The target was an AP2 domain-containing protein from an unclassified Sarcina, possibly a single domain of it, and the binder was a 119-residue nanobody. All structures and effects on binding here are a structure prediction model's presumably reasonable estimates, not measurements.

Target sequence: MTAKELQKYFKDHLVPSRLYNMKGGHHKNRICLGWDKNRQEWEVYYSEGKAKIGLMQFDNESEACQRMKEEVSTVMELIYGLKIVS

Starting nanobody: QVQLAETGGGLVQPGGARTLSCAASESISYFHKLGWYRQAPGKPRELVAEIYFVGFKRYGDSLKGRFTISRDNAANTVNLQMNNLAPEDTALYYCNAVRYTGGQWYDYWGQGTQVTVSS

Structure prediction before any mutation:
């Protein structure tokens, strides 16, 4: 699974765009997928301004995307009461 | 190896309040989930409160809204505010942290801090 495929998956399942970001960086309150150029690693984290909370690091895009998908799905279920089915 | 240290336990009178604090040997911002569990003598360990990395909080059913979990990134602690304490709250309280790293989940526990509510 690539980041482009994952973004399509979120759009197809009507995941609110304000909940996530596919290009890393710093955001007010979003689950982020990013690439760390210096470490050559993929990252999944919750962005709280400049803080990266719960940072998870991956050697490959597919593992990072799978984790990102699961975290966004968890937020949709726990906070909004909505299940995202594959 | 992550180490967790609980503080704030002790003897409390009924109706009293107490704040438990858990400090980690690494930044608490690295954890996917942080929480508090408790175990009374002769009972199984039970969830008191947990906070997910996105800020979502969950509480044990038996607490009737008397307990509040919070994450303090500046102090590097996760805290449990306990109000209106009763003898049934007497237990050993454990800090718990969960981290995903290196493709695996890791689960860390503190040694516990005793809270005793006088009868």
């Amino acid at each position: 699974m690539t980041a482009k495929e994952l973004q399509k998956y979120f759009k197809d399942h009507l995941v609110p765009s304000r909940l996530y970001n596919m290009k890393g960086g710093h955001h007010k309150n979003r689950i982020c997928l990013g690439w760390d150029k210096n470490r050559q690693e993929w990252e999944v984290y919750y962005s709280e301004g400049k803080a990266k909370i719960g940072l998870m690091q991956f050697d490959n895009e597919s593992e990072a995307c799978q984790r990102m998908k699961e975290e966004v799905s968890t937020v949709m279920e726990l906070i909004y009461g909505l299940k995202i089915v594959s | 190896q992550v180490q967790l240290a609980e503080t704030g336990g002790g003897l409390v009178q009924p109706g009293g309040a107490r704040t438990l604090s858990c400090a980690a040997s690494e930044s608490i911002s690295y954890f996917h989930k942080l929480g508090w569990y408790r175990q009374a003598p002769g009972k199984p360990r039970e969830l008191v409160a947990e906070i997910y990395f996105v800020g979502f909080k969950r509480y044990g059913d038996s607490l009737k809204g008397r307990f509040t979990i919070s994450r303090d990134n500046a102090a590097n602690t996760v805290n449990l505010q306990m109000n209106n304490l009763a003898p049934e709250d007497t237990a050993l309280y454990y800090c718990n942290a969960v981290r995903y790293t290196g493709g695996q989940w890791y689960d860390y526990w503190g040694q516990g801090t005793q809270v005793t509510v006088s009868s």

Residues are numbered sequentially along each chain, not by an antibody scheme. The nanobody sat across the target's strands and a neighboring helical surface. In CDR1, Ser29 made a backbone-to-backbone hydrogen bond with target Gly54, while His32 lay against target Met56 and hydrogen-bonded to Glu71. In CDR2, Phe53, Val54 and Phe56 covered a mostly hydrophobic stretch running from target Tyr46 to Ile79. CDR3 Tyr100 rested on target Met56 and Phe58, and framework Arg71 formed a salt bridge with target Glu48.

This design was the first template, the best design so far, against which edits were judged.

## Round 1

F53D/R58Y changed CDR2, where Phe53 contacted target Tyr46, Ile53, Gly54, Met56 and Glu71, and Arg58 had no stable partner. The predicted effect was strongly negative, and no reliable pose emerged. Aspartate probably suited neither the hydrophobic surface nor the nearby glutamate.

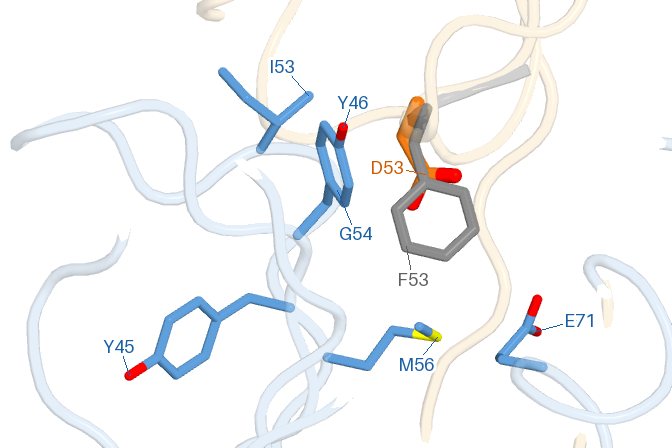
F53D overlaid on the template's pose near target Tyr46, Ile53, Met56 and Glu71, with the old side chain gray, the new one orange and target residues blue. These views use one predicted model apiece and draw its polar contacts as dashes; only those that persist from model to model count as bonds in the text.

## Round 2

F31W/F53L/Y100F altered Phe31, which grazed target Gly54, the centrally placed Phe53, and Tyr100, which lay on target Met56 and Phe58. The variant badly underperformed in silico, leaving its placement uncertain. Leucine may not replace a flat ring at 53, though the other edits could share the blame.

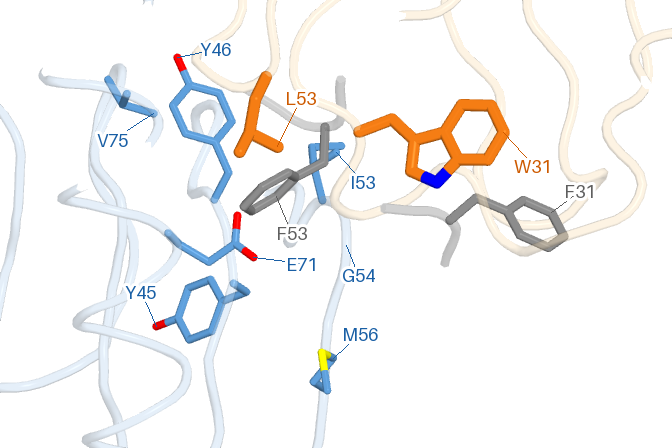
F53L and F31W with target Tyr46, Ile53, Gly54 and Met56.

## Round 3

S29T/Y100W changed the serine bonded to target Gly54 and the tyrosine on target Met56 and Phe58. The pair was predicted to be beneficial and became the template. Both positions kept their contacts, while Thr29 also reached target Ile53 and Trp100 hydrogen-bonded to the backbone of target Gln57. Threonine's methyl and tryptophan's larger ring, with its NH donor, could each have helped.

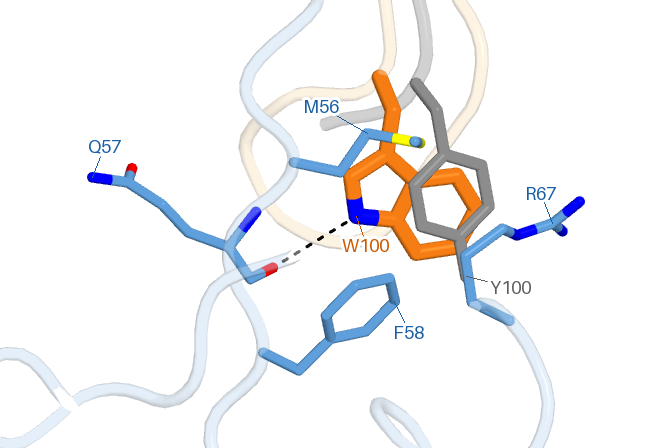
Y100W with target Met56, Gln57, Phe58 and Arg67.

## Round 4

T29K/F31S replaced Thr29, against target Ile53 and Gly54, and Phe31, at the edge of Gly54. The predicted effect was sharply negative. Lys29 kept the backbone bond but left Ile53. Binder Tyr52 gained target Leu78, but Phe53 lost target Met56 and Arg71 lost its salt bridge, suggesting that CDR1 edits could shift the wider interface.

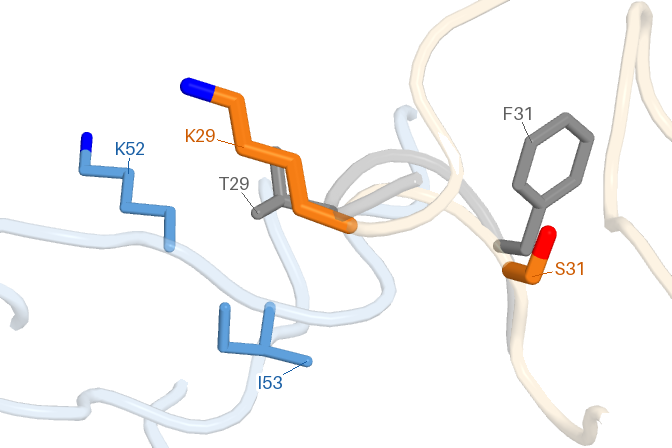
T29K and F31S with target Lys52 and Ile53.

## Round 5

Y30M/F53W/F56L changed Tyr30, which brushed target Gly54 and Leu55, Phe53, which by now also met target Tyr45, and Phe56, on target Leu78 and Ile79. This variant underperformed in silico. Yet Trp53 added target Ile31, Val44 and a hydrogen bond to Glu71, and Leu56 added target Val75. These gains did not explain the result.

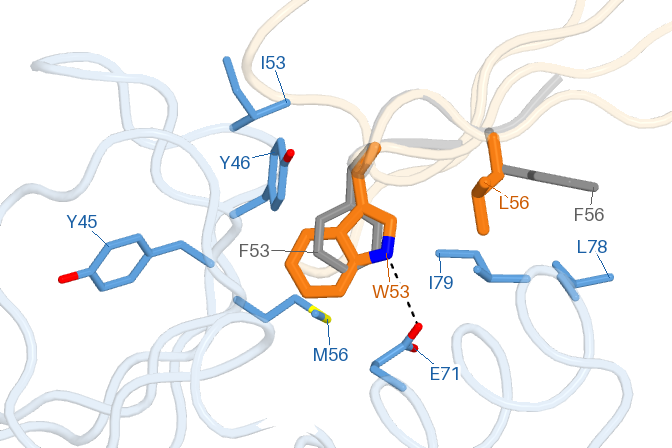
F53W and F56L with target Tyr46, Met56, Glu71, Leu78 and Ile79.

## Round 6

Y52L/W105F replaced CDR2 Tyr52, just within reach of target Leu78, and CDR3 Trp105, then lying against target Met56 and Arg67. The predicted effect was positive, and both edits joined the template. The contacts were unchanged, so the reason was unclear; the smaller side chains may simply have fitted more easily.

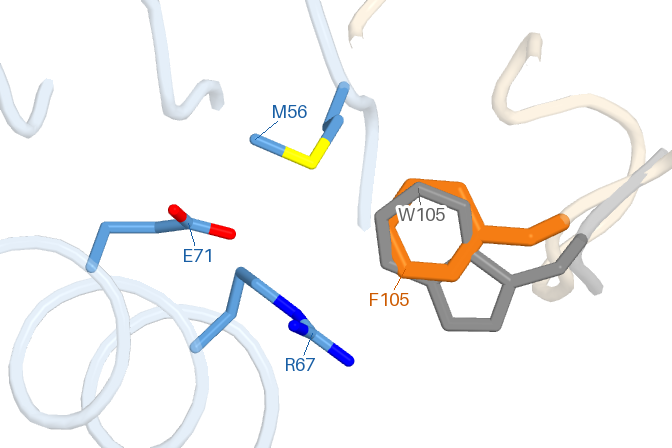
W105F with target Met56, Arg67 and Glu71.

## Round 7

Y30N/V54W/F56Y edited the peripheral Tyr30, Val54 on target Ile31, Tyr46 and Val75, and Phe56 on target Leu78 and Ile79. The variant outperformed the template in silico and replaced it. Trp54 kept valine's partners and extended to Leu78 and Ile79, while Asn30 and Tyr56 preserved their predecessors' contacts. Binder Arg71 traded its salt bridge for contact with target Ile53. Fuller coverage of the hydrophobic patch was the likeliest reason, although V54W was not tested alone.

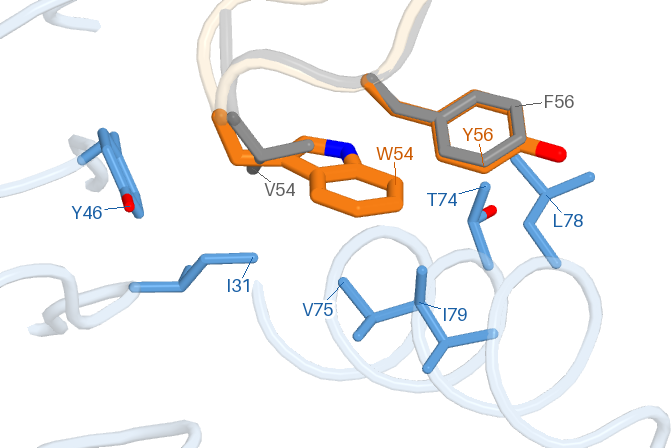
V54W and F56Y with target Ile31, Tyr46, Val75, Leu78 and Ile79.

## Round 8

F31I/F105L substituted aliphatic side chains for Phe31, skimming target Gly54, and Phe105, on target Met56 and Arg67. This was predicted to be deleterious. Leu105 only grazed Arg67, binder Phe53 also lost Met56, and binder Arg71 left target Ile53. Poorer cover for the methionine may have mattered.

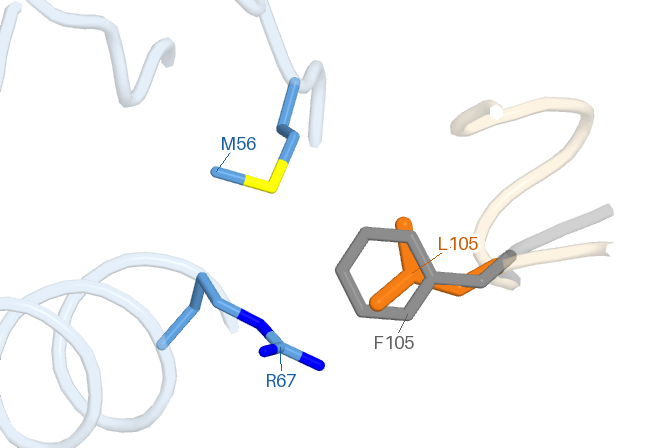
F105L with target Met56 and Arg67.

## Round 9

F31Y/Y56S/F105P changed Phe31 beside target Gly54, Tyr56 on target Leu78 and Ile79, and Phe105 on target Met56 and Arg67. The predicted effect was strongly negative. Ser56 scarcely reached Leu78, and Pro105 had no lasting contact. Binder Trp54 and Trp100 gained target Thr74 and Arg67, respectively, apparently too little to offset the lost rings.

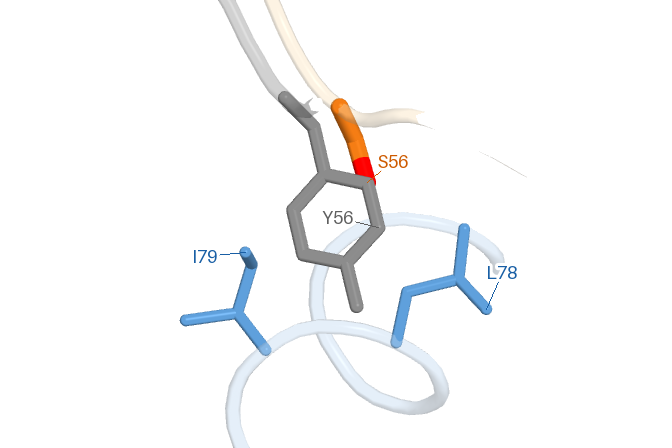
Y56S with target Leu78 and Ile79.

## Round 10

F31R/R58K replaced two residues in marginal contact, Phe31 with target Gly54 and Arg58 with target Leu78. The variant fell far below the template in silico and could not be placed reliably. Such slight contacts did not account for this; Phe31 may have supported the shape of CDR1.

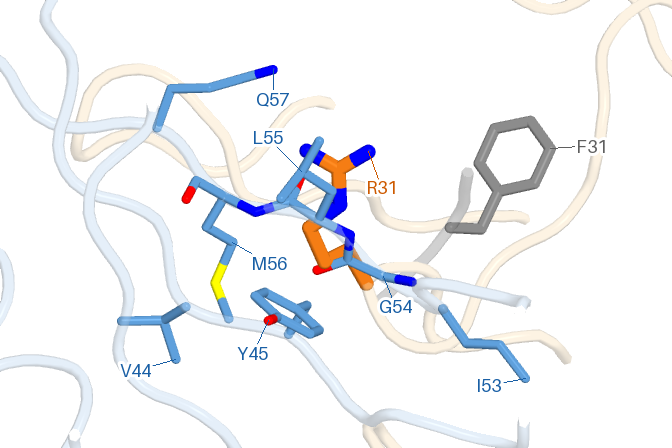
F31R overlaid on the template's pose near target Tyr45, Gly54, Leu55 and Met56.

## Round 11

N30S/W54T/W100Y changed Asn30, near target Gly54 and Leu55, Trp54, spanning target Ile31 to Ile79, and Trp100, on target Met56, Gln57 and Phe58. The predicted effect was negative. Thr54 fell short of target Leu78 and Ile79, and Tyr100 lacked the Gln57 hydrogen bond. Undoing those earlier gains probably outweighed small additions by binder Tyr56 and Arg58.

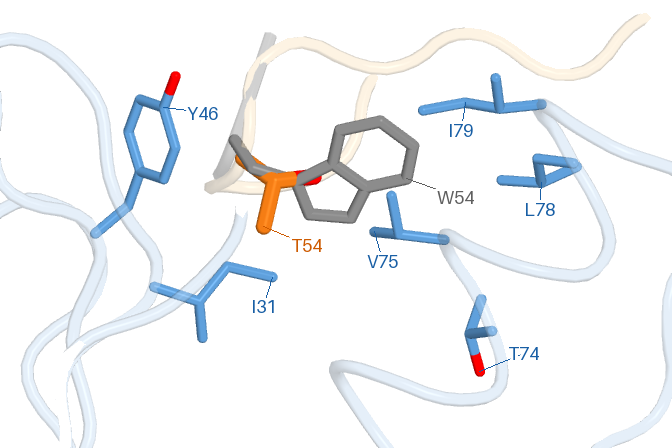
W54T with target Ile31, Tyr46, Val75, Leu78 and Ile79.

## Round 12

T29E/Y56S replaced Thr29, on target Ile53 and Gly54, and Tyr56, on target Leu78 and Ile79. The pair was predicted to be highly deleterious, with no dependable pose. Both edits put more polar side chains against hydrophobic partners, a plausible cause.

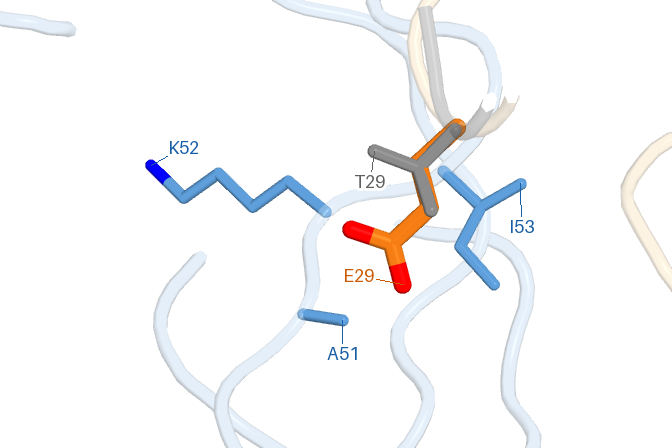
T29E overlaid on the template's pose near target Ala51, Lys52 and Ile53.

## Round 13

N30Q/F31L/L52V edited the rim, where Asn30 and Phe31 brushed target Gly54 and Leu52 brushed target Leu78. It underperformed in silico. Val52 lost its contact, binder Arg71 left target Ile53, and the unedited His32 parted from target Glu71, losing its hydrogen bond. The neighboring CDR1 edits may have displaced the histidine.

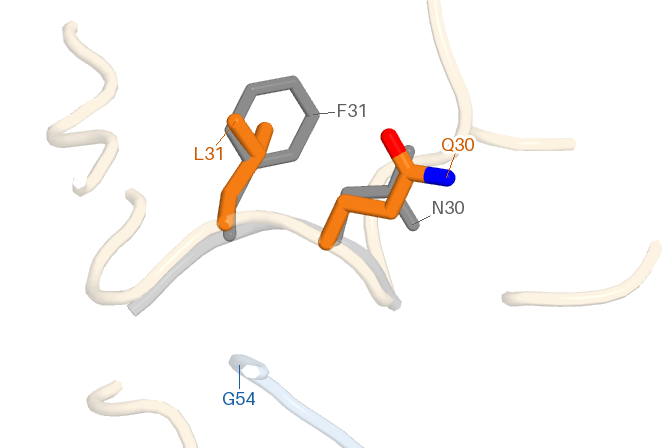
N30Q and F31L with target Gly54.

## Round 14

F53W/R58Y/F105E changed Phe53, between target Tyr46 and Glu71, Arg58, near target Leu78, and Phe105, on target Met56 and Arg67. A large negative effect was predicted. Glu105 formed no stable contact, even with Arg67. Trp53 left target Ile53 and Gly54 and reached Ile31, which binder Trp54 lost, hinting that the adjacent tryptophans competed for space.

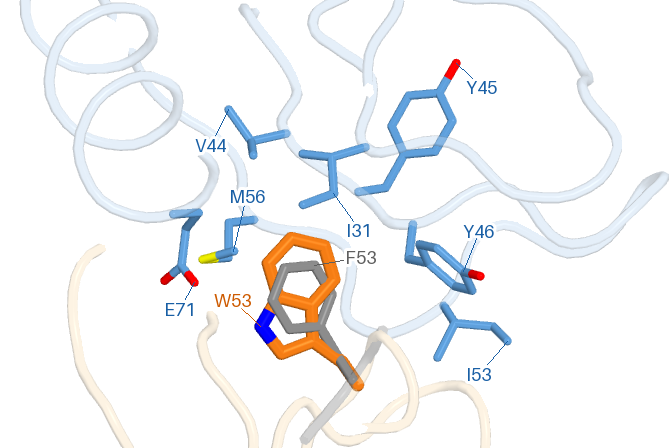
F53W with target Ile31, Tyr45, Tyr46, Met56 and Glu71.

## Round 15

L52V/F53T shortened Leu52, at the edge of target Leu78, and Phe53, which reached from target Tyr45 to Glu71. The variant underperformed heavily in silico. Thr53 retained only target Tyr46 and Ile53, and binder Trp54 lost target Ile31. Binder Arg71 and Asn73 made polar contacts with target Glu48, which apparently could not make up for the missing ring.

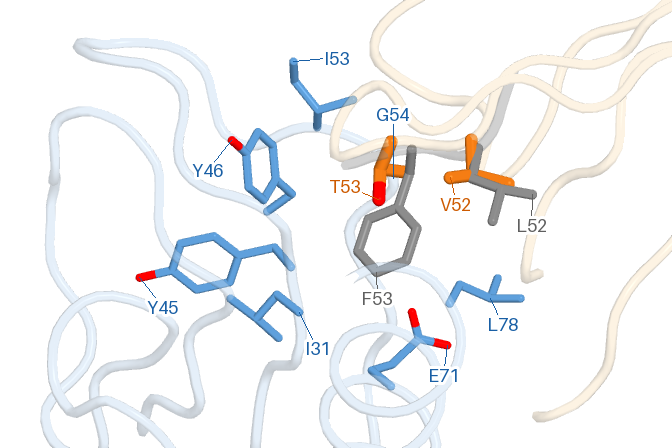
F53T and L52V with target Tyr46, Ile53, Glu71 and Leu78.

## Round 16

F53M/W54K/Y56S removed the CDR2 rings covering target Tyr46, Met56, Val75, Leu78 and Ile79. The predicted effect was severely negative, and the pose was unresolved. Flexible, charged and small polar side chains were probably poor substitutes on this hydrophobic surface.

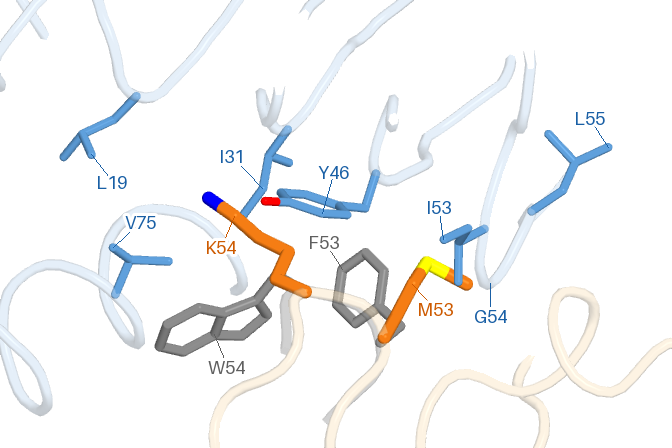
W54K and F53M overlaid on the template's pose near target Ile31, Tyr46, Ile53 and Val75.

## Round 17

T29S/F31Y/F105Y changed Thr29 on target Ile53, Phe31 beside target Gly54, and Phe105 on target Met56 and Arg67. The set was predicted to be strongly deleterious. Ser29 lost Ile53, Tyr105 had no persistent contact, and binder Trp100 rearranged its bonding to target Gln57. The added hydroxyls may have been hard to accommodate, though their effects were not separated from that of T29S.

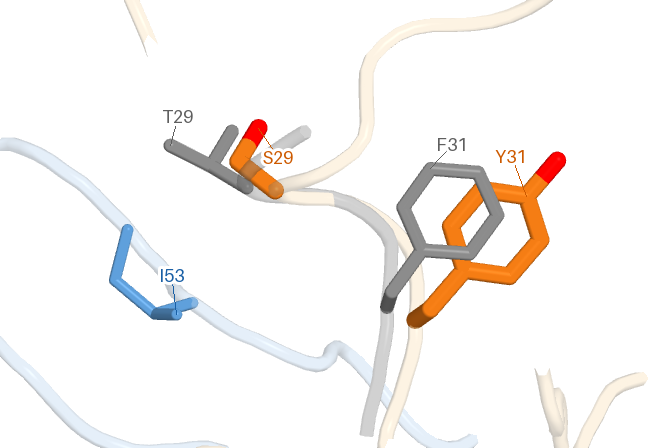
T29S and F31Y with target Ile53.

## What the predictions favor

The best design was the template from round 7, carrying S29T/Y30N/Y52L/V54W/F56Y/Y100W/W105F. It far outperformed the start in silico, with a confidently modelled interface.

Final nanobody: QVQLAETGGGLVQPGGARTLSCAASESITNFHKLGWYRQAPGKPRELVAEILFWGYKRYGDSLKGRFTISRDNAANTVNLQMNNLAPEDTALYYCNAVRWTGGQFYDYWGQGTQVTVSS

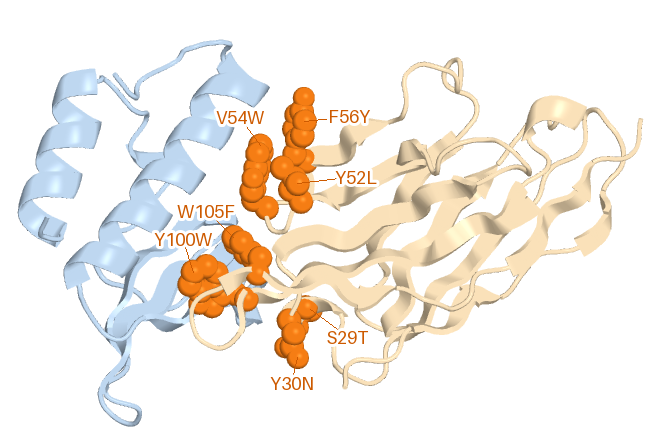
The final complex, with the target pale blue, the binder pale orange and side chains that differ from the start as orange spheres.

Because edits always came in groups, preferences at single positions are inferences. The predictions favor an aromatic CDR2: phenylalanine at 53 between target Tyr46, Ile53 and Met56, tryptophan at 54 stretching from target Ile31 to Ile79, and tyrosine or phenylalanine at 56 on target Leu78 and Ile79. In CDR3, they favor Trp100 over target Met56 and Phe58, hydrogen-bonded to the Gln57 backbone, and Phe105 against target Met56 and Arg67. In CDR1, they favor Thr29 against target Ile53 with its backbone bond to Gly54, and His32 bonded to target Glu71. The salt bridge to target Glu48 appeared dispensable.

The predictions argue against charged or small polar replacements for the interface rings, and against charge at binder position 29. They also favor keeping binder Phe53 and Phe31: every variant that replaced either one fared worse, even though Phe31 hardly met the target.